Mutational analysis of an antibody Fv against an ArsC family transcriptional regulator

The target is a bacterial ArsC family transcriptional regulator.

Target sequence: MTTVFGIKNCDTLKKALKWLDNQGIDYQYHDYRKDGLDAQMLQTFVAELGWEALINKRGTTYRQLSDEQKAHLDQASAIAIMLDNPAIIKRPLLVHKGSYYLGFKENQYADIFA

Starting Fv, with the heavy chain (HC) and light chain (LC) each numbered sequentially: VH: QVQLVQSGAEVKKPGSSVKVSCKASGGSIKYAPFSWVRQAPGQGLEWMGWIIPGFGLENYAQKFQGRVIITADESSNTAYMELNSLKSEDTAVYYCAKLEFKVKKSKGKFDLQESYIWGQGTMVTVSS VL: DIVLTQTPLSLPVSLGDQASISCRSSQSFVDSDGNTYLHWYLQKPGQSPKLLIYKVSNRASGVPDRFSGSGSGTDFTLKISRVEAEDLGVYFCSQHDFLGPITFGAGTKLELK

Computed backbone of the complex, before any changes:
Amino acid sequence: MTTVFGIKNCDTLKKALKWLDNQGIDYQYHDYRKDGLDAQMLQTFVAELGWEALINKRGTTYRQLSDEQKAHLDQASAIAIMLDNPAIIKRPLLVHKGSYYLGFKENQYADIFA
Amino acid sequence: QVQLVQSGAEVKKPGSSVKVSCKASGGSIKYAPFSWVRQAPGQGLEWMGWIIPGFGLENYAQKFQGRVIITADESSNTAYMELNSLKSEDTAVYYCAKLEFKVKKSKGKFDLQESYIWGQGTMVTVSS
Amino acid sequence: DIVLTQTPLSLPVSLGDQASISCRSSQSFVDSDGNTYLHWYLQKPGQSPKLLIYKVSNRASGVPDRFSGSGSGTDFTLKISRVEAEDLGVYFCSQHDFLGPITFGAGTKLELK
Repeated sequence: MTTVFGIKNCDTLKKALKWLDNQGIDYQYHDYRKDGLDAQMLQTFVAELGWEALINKRGTTYRQLSDEQKAHLDQASAIAIMLDNPAIIKRPLLVHKGSYYLGFKENQYADIFA
Repeated sequence: QVQLVQSGAEVKKPGSSVKVSCKASGGSIKYAPFSWVRQAPGQGLEWMGWIIPGFGLENYAQKFQGRVIITADESSNTAYMELNSLKSEDTAVYYCAKLEFKVKKSKGKFDLQESYIWGQGTMVTVSS
Repeated sequence: DIVLTQTPLSLPVSLGDQASISCRSSQSFVDSDGNTYLHWYLQKPGQSPKLLIYKVSNRASGVPDRFSGSGSGTDFTLKISRVEAEDLGVYFCSQHDFLGPITFGAGTKLELK
């Protein structure tokens, strides 16, 4: 149905959840640290969105990767990094009626739920 | 280590239904493809469908569309396959299989190993 | 829908022989990540299938190096350099376009002459 994935302590995630609440939309929230994260889940996200789209390159977690890690990113290494560092995954990730969306903008969500 | 344990063998009459269970341990069924595959005596493997319970995704083989229902109970970590309107041609061993991805590292390179973890099989015999 | 065609359907051998099994697909199925998800399994009598080769040519953990896979496009091959008694059984190829249907070849029975 409708599931939002992310980790708490993210302003963009809080805005997305607040918007959904204000619209009266039923959803589930899945927190990667509290509710789990594994390679099978990530491979589904990668298949739908691509691994490059999932990596938040603007965040602190990405900046803390070694130069070697950054230089050799591919699908397998990206999944390994995301498993070890869930904060690197762009959030929120919305799954709605079999479609996958990254980030939050009110106009985008308004179109998705129209 | 993921393990899949299926319910026991069944003998059914034509026109009836069968529901086979598959309990997983050592890993969740919630966010991975969970498939059902059958093998008639002396024949090859035939995919019936899969679900990903946590995403609400499913895919059924066209041959079984309308006769097979694949479900899951996330609280018991158990998947089910129900096959309706049984015929003698449905006599087969029915396997559940969980698709797994494992991240492997060798000599500084990562690789993604894809494999199915298979249940032990459930013999379903359909005879008059 | 992808169809996988295996040849031969039966392969009689003596122990120590080389063996070669073909899997041909009705169309190419290279995924967006550049990989071809073509796998080989061995099913021994009364047992569940076991993975031998994943993604065309990669041996699964614990699989002896006498097993090798190769191929590209629509043509794929499993080779056994020296057949041993524990290698007898039915070999099949499979393909999986992730989130799509799953297809199996009909199988090749490797058996003693």

All structures and binding outcomes described here are computational predictions, not measurements.

The first mutant, HC Phe55His, scores below the starting design. In CDR-H2, HC Phe55 sits against a largely hydrophobic patch formed by target Phe5, Thr44, Phe45 and Val95. Histidine keeps these contacts and adds a hydrogen bond to target Tyr100. The new bond apparently does not compensate for placing a smaller, more polar ring on a nonpolar surface.

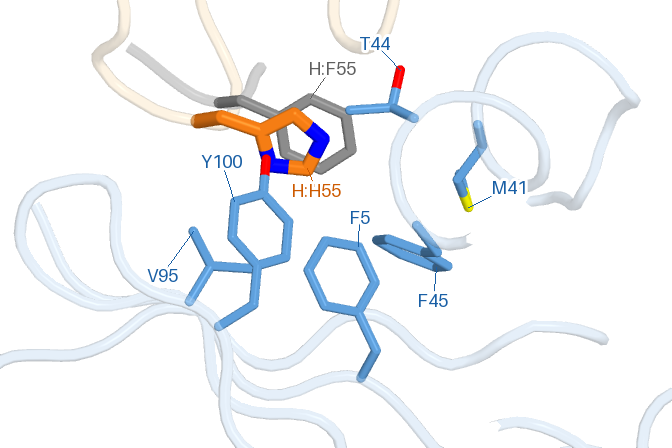
HC Phe55His, with the old side chain in gray, the new one in orange, and target residues including Phe5, Phe45, Val95 and Tyr100 in blue. The close-ups each come from a single predicted structure, whose polar contacts are dashed; the discussion ignores those that don't recur across predictions.

With HC Tyr31Asp, in CDR-H1, predicted affinity falls. The tyrosine lies against target Phe5, His30 and Met41 and hydrogen-bonds to His30, whereas the aspartate mutant cannot be placed reliably on the target. A short, charged side chain is probably a poor substitute for a ring among these aromatic and nonpolar neighbors.

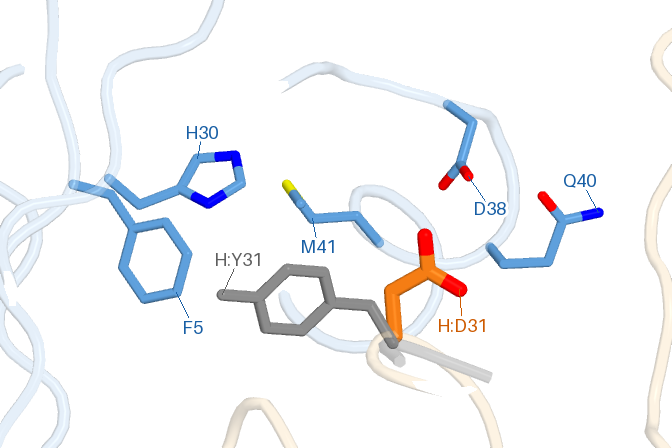
HC Tyr31Asp, shown with target Phe5, His30 and Met41.

LC Phe98Leu, in CDR-L3, scores level with the starting design and is not kept. Leucine covers the same helical residues as phenylalanine, target Gln43, Thr44 and Ala47, and HC Glu100 gains a hydrogen bond to target Gln40. This suggests that an aliphatic side chain serves about as well here as an aromatic one.

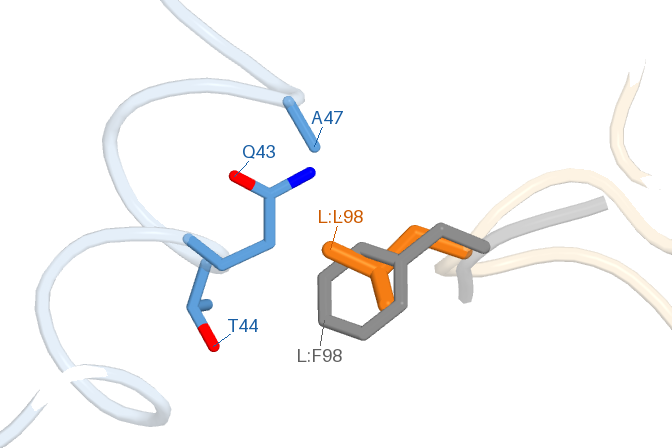
LC Phe98Leu beside target Gln43, Thr44 and Ala47.

The double mutant HC Pro33Ile/HC Phe110Tyr outperforms the starting design in silico and becomes the working design. In CDR-H1, proline has no stable target contact, while isoleucine grazes target Gln40. In CDR-H3, tyrosine retains the contacts of phenylalanine with target Ala76, Ser77 and Ala80. The hydroxyl may suit this partly polar surface, or removing proline may relax CDR-H1, but the two effects cannot be separated.

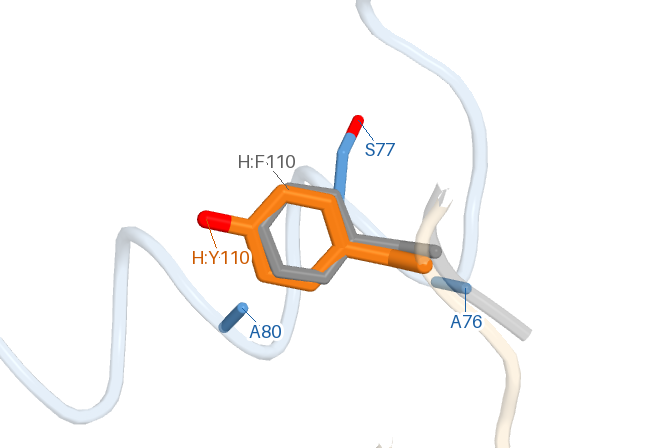
HC Phe110Tyr beside target Ala76, Ser77 and Ala80.

Predicted affinity rises with HC Phe101Leu/LC Ile102Glu, and both mutations join the working design. In CDR-H3, phenylalanine meets target Ala39, Gln40 and Gln43, and leucine keeps Ala39 and Gln43. Neither residue at LC position 102, in CDR-L3, engages the target consistently. The contacts do not explain the gain or show which mutation supplies it.

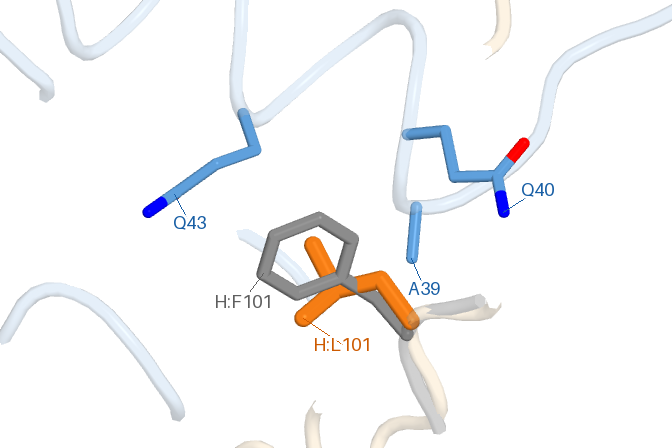
HC Phe101Leu with target Ala39, Gln40 and Gln43.

HC Phe55Thr/LC Leu99Phe is predicted to bind much more weakly than the working design. Threonine gives up the patch of target Phe5, Thr44, Phe45 and Val95. In CDR-L3, the new phenylalanine rests on target Thr44, Ala47 and Glu48, where leucine only brushes the latter two. Meanwhile, LC Phe98 loses target Thr44 and Ala47, and HC Tyr31 loses target His30. Uncovering the hydrophobic patch is a likely cause, although competition between adjacent LC rings may contribute.

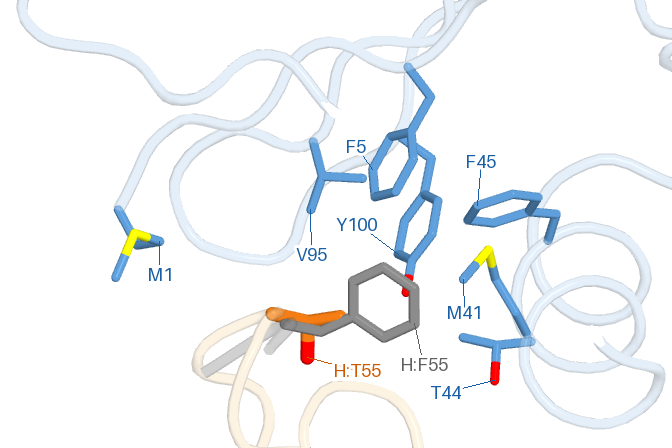
HC Phe55Thr with target Phe5, Thr44, Phe45 and Val95.

HC Phe55Tyr/LC Asp31Thr scores below the working design. Tyrosine preserves the ring's contacts and hydrogen-bonds to target Thr44, while LC position 31, in CDR-L1, has no lasting contact before or after. Other binder residues gain contacts with target Gln75 and Ile79, but LC Phe98 loses target Thr44. As with histidine, polarity at HC position 55 may cost more than a hydrogen bond returns, though the LC mutation could share responsibility.

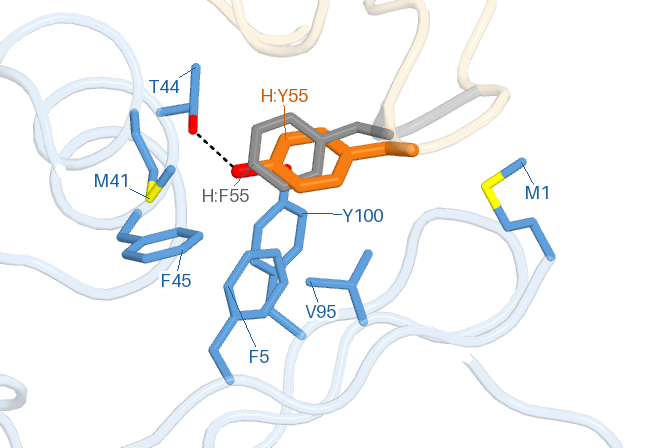
HC Phe55Tyr among target Phe5, Thr44, Phe45 and Val95.

LC Phe98Glu underperforms in silico. Glutamate keeps target Ala47 and forms a hydrogen bond to target Gln75, but lacks the ring's contacts with Gln43 and Thr44. Since leucine is tolerated here, the position seems to need nonpolar bulk against the helix, which a carboxylate does not provide.

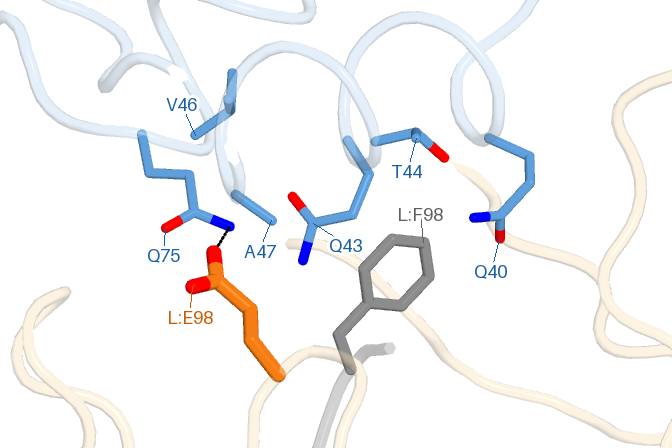
LC Phe98Glu with target Gln43, Thr44, Ala47 and Gln75.

LC Asp31Gly leaves predicted affinity essentially unchanged and is not carried forward. Neither aspartate nor glycine makes a persistent target contact, so the aspartate side chain appears to contribute little.

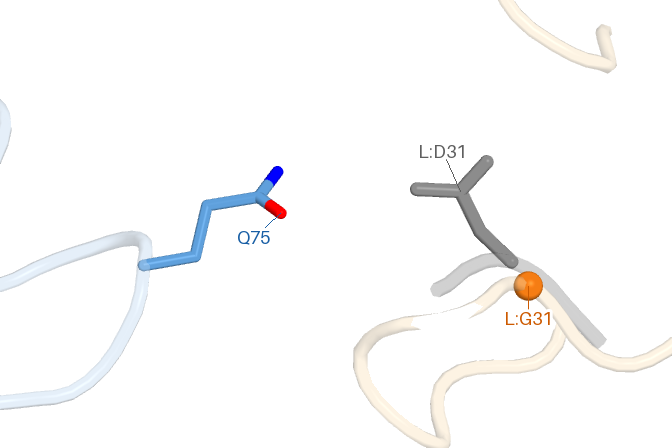
LC Asp31Gly, shown with target Gln75.

For HC Tyr31Gln/HC Val103Leu, predicted affinity falls sharply. Glutamine retains target Met41 but loses Phe5 and His30. In CDR-H3, leucine adds target Ala76 to the contact that valine makes with Ala80. Elsewhere, HC Phe55 loses target Val95 and LC Phe98 loses target Thr44. Together with the earlier HC Tyr31Asp result, this points to the missing aromatic ring, although the leucine is not tested alone.

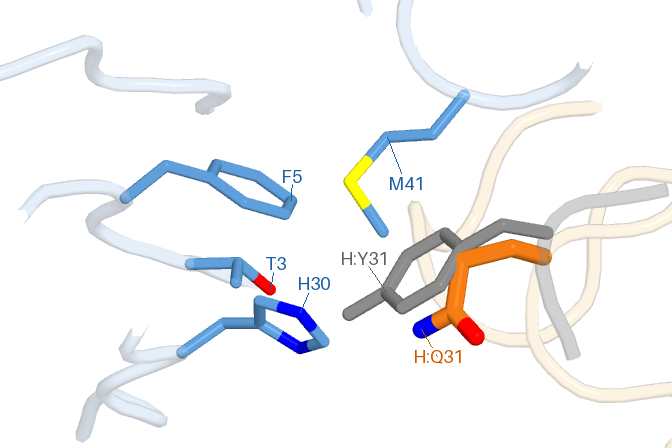
HC Tyr31Gln beside target Thr3, Phe5, His30 and Met41.

HC Asp111Ala/LC Asp31Lys is predicted to bind more weakly than the working design. HC position 111, in CDR-H3, only skims target Ala76 as either residue. Unlike the LC aspartate, lysine reaches the target, forming a salt bridge with Glu48. Among other shifts, HC Tyr31 gains a hydrogen bond to target His30 and LC Phe98 loses target Thr44. These contacts do not clearly explain the decline; surface salt bridges often add little, and HC Asp111 might help shape its loop.

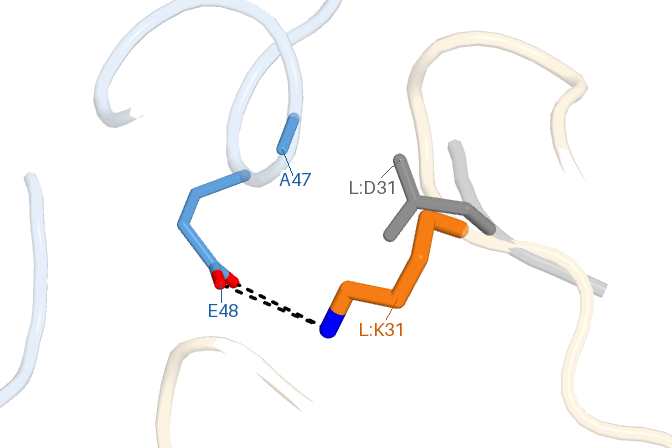
LC Asp31Lys with target Ala47 and Glu48, the old binder superimposed on the new pose.

HC Leu99Glu/LC Ser32Gly scores far below the working design. In CDR-H3, leucine lightly contacts target Gln40, whereas glutamate has no stable partner on the target. In CDR-L1, a marginal serine contact with target Gln75 gives way to a glycine backbone hydrogen bond with target Thr44, and the Fv sits differently on the target. The new charge or the added flexibility may disturb the loop shapes that set its orientation.

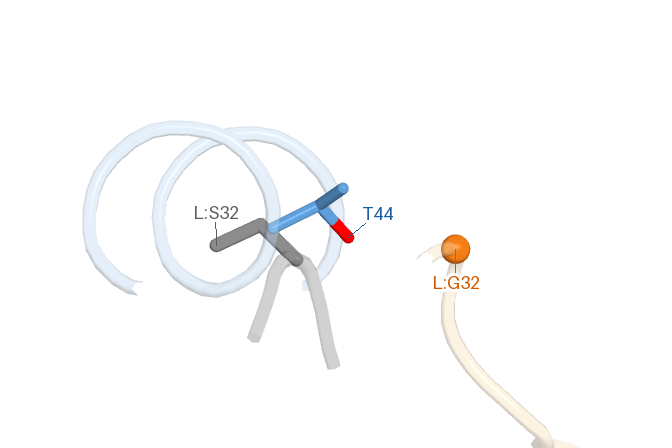
LC Ser32Gly with target Thr44, the old binder superimposed on the new pose.

The single mutant HC Leu101Arg underperforms in silico by a wide margin. Arginine keeps target Gln43 and hydrogen-bonds to Gln40, but loses the leucine's contact with Ala39. Added contacts of HC Ile33 with target Gln40 and HC Val103 with target Ile79 do not rescue it. A site that accepts phenylalanine and leucine probably accommodates a long, charged side chain poorly.

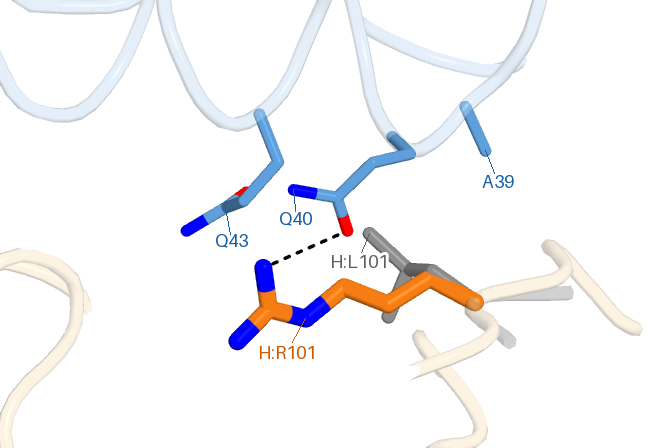
HC Leu101Arg beside target Ala39, Gln40 and Gln43.

With HC Val103Phe/HC Leu112Trp, both in CDR-H3, predicted affinity falls steeply. Where valine contacts only target Ala80, phenylalanine also reaches Ala39, Ile79 and Leu83. Tryptophan keeps the leucine's contact with target Ala76 but trades Ile79 for Gln75. The two large rings may crowd the loop against the helix, so broader contact need not mean a better fit.

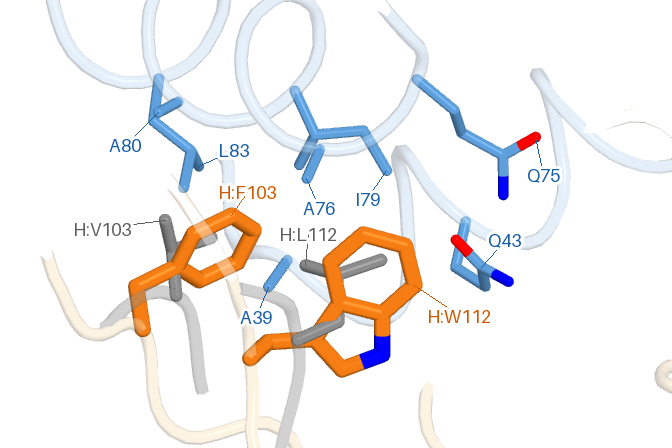
HC Val103Phe/HC Leu112Trp with target Ala39, Gln75, Ala76, Ile79, Ala80 and Leu83.

HC Leu57Ala, in CDR-H2, is predicted to bind more tightly and enters the working design. Leucine makes glancing contact with target Gly98 and Tyr100, while alanine has no regular contact. Trimming a peripheral side chain may let the loop carrying HC Phe55 settle more comfortably, but the contacts alone do not account for the improvement.

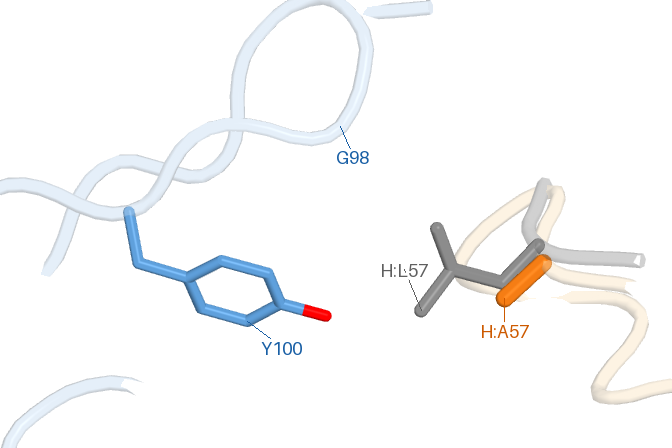
HC Leu57Ala, shown with target Gly98 and Tyr100.

HC Gly54Ile/LC Asp33Tyr scores below this updated working design. In CDR-H2, glycine just reaches target Met1, whereas isoleucine lies against target Phe5 and His30. In CDR-L1, tyrosine extends the aspartate's contact with target Gln75 to Val46, Trp51 and Glu52, hydrogen-bonding to Glu52 and the Trp51 backbone. However, HC Tyr31 leaves target Phe5 for Asp35, Gly36 and Asp38, and LC Phe98 loses target Thr44 and Ala47. The new contacts seem to displace more valuable ones.

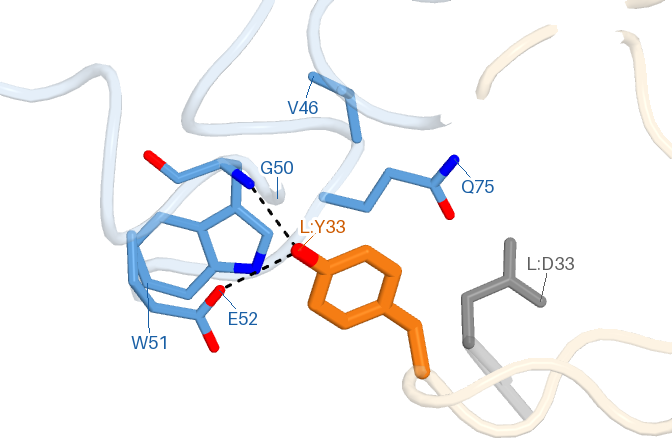
LC Asp33Tyr with target Val46, Trp51, Glu52 and Gln75.

The best design overall is HC Pro33Ile/HC Leu57Ala/HC Phe101Leu/HC Phe110Tyr/LC Ile102Glu. It scores far above the starting design, and its interface is predicted with confidence.

Final sequence: VH: QVQLVQSGAEVKKPGSSVKVSCKASGGSIKYAIFSWVRQAPGQGLEWMGWIIPGFGAENYAQKFQGRVIITADESSNTAYMELNSLKSEDTAVYYCAKLELKVKKSKGKYDLQESYIWGQGTMVTVSS VL: DIVLTQTPLSLPVSLGDQASISCRSSQSFVDSDGNTYLHWYLQKPGQSPKLLIYKVSNRASGVPDRFSGSGSGTDFTLKISRVEAEDLGVYFCSQHDFLGPETFGAGTKLELK

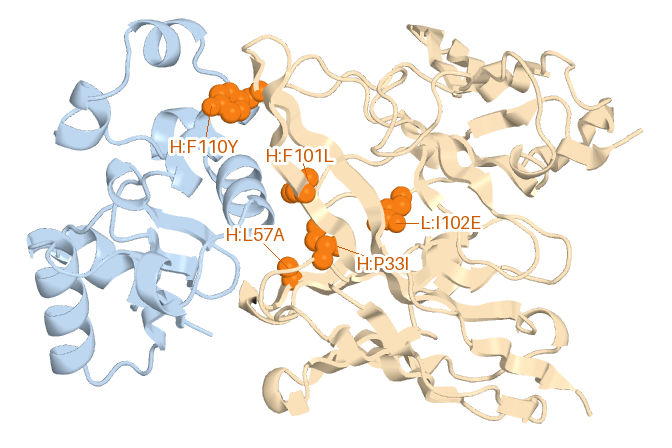
The final complex, with the target in pale blue, the binder in pale orange, and side chains that differ from the start as orange spheres.

Against this target, the predictions favor a largely nonpolar interface anchored by two aromatic residues. HC Tyr31 covers target Phe5, His30 and Met41, and HC Phe55 covers target Phe5, Thr44, Phe45, Val95 and Tyr100. Every mutant that replaces either ring scores lower. Along the target helix from Ala39 to Ala47, hydrophobic side chains are preferred, with leucine at HC position 101 and phenylalanine or leucine at LC position 98. On the helix from target Gln75 to Ala80, the favored arrangement combines HC Tyr110 with the moderately sized HC Val103 and HC Leu112, while LC Asp33 meets target Gln75. At the periphery, alanine is favored over leucine at HC position 57, whereas HC Ile33 and LC Glu102 are supported only as members of double mutants.

The predictions argue against charge at HC positions 31 and 101 and LC position 98, added polarity at HC position 55, and enlarging HC positions 103 and 112 together. They favor preserving the existing hydrophobic fit over gaining hydrogen bonds, salt bridges or wider contact at its expense.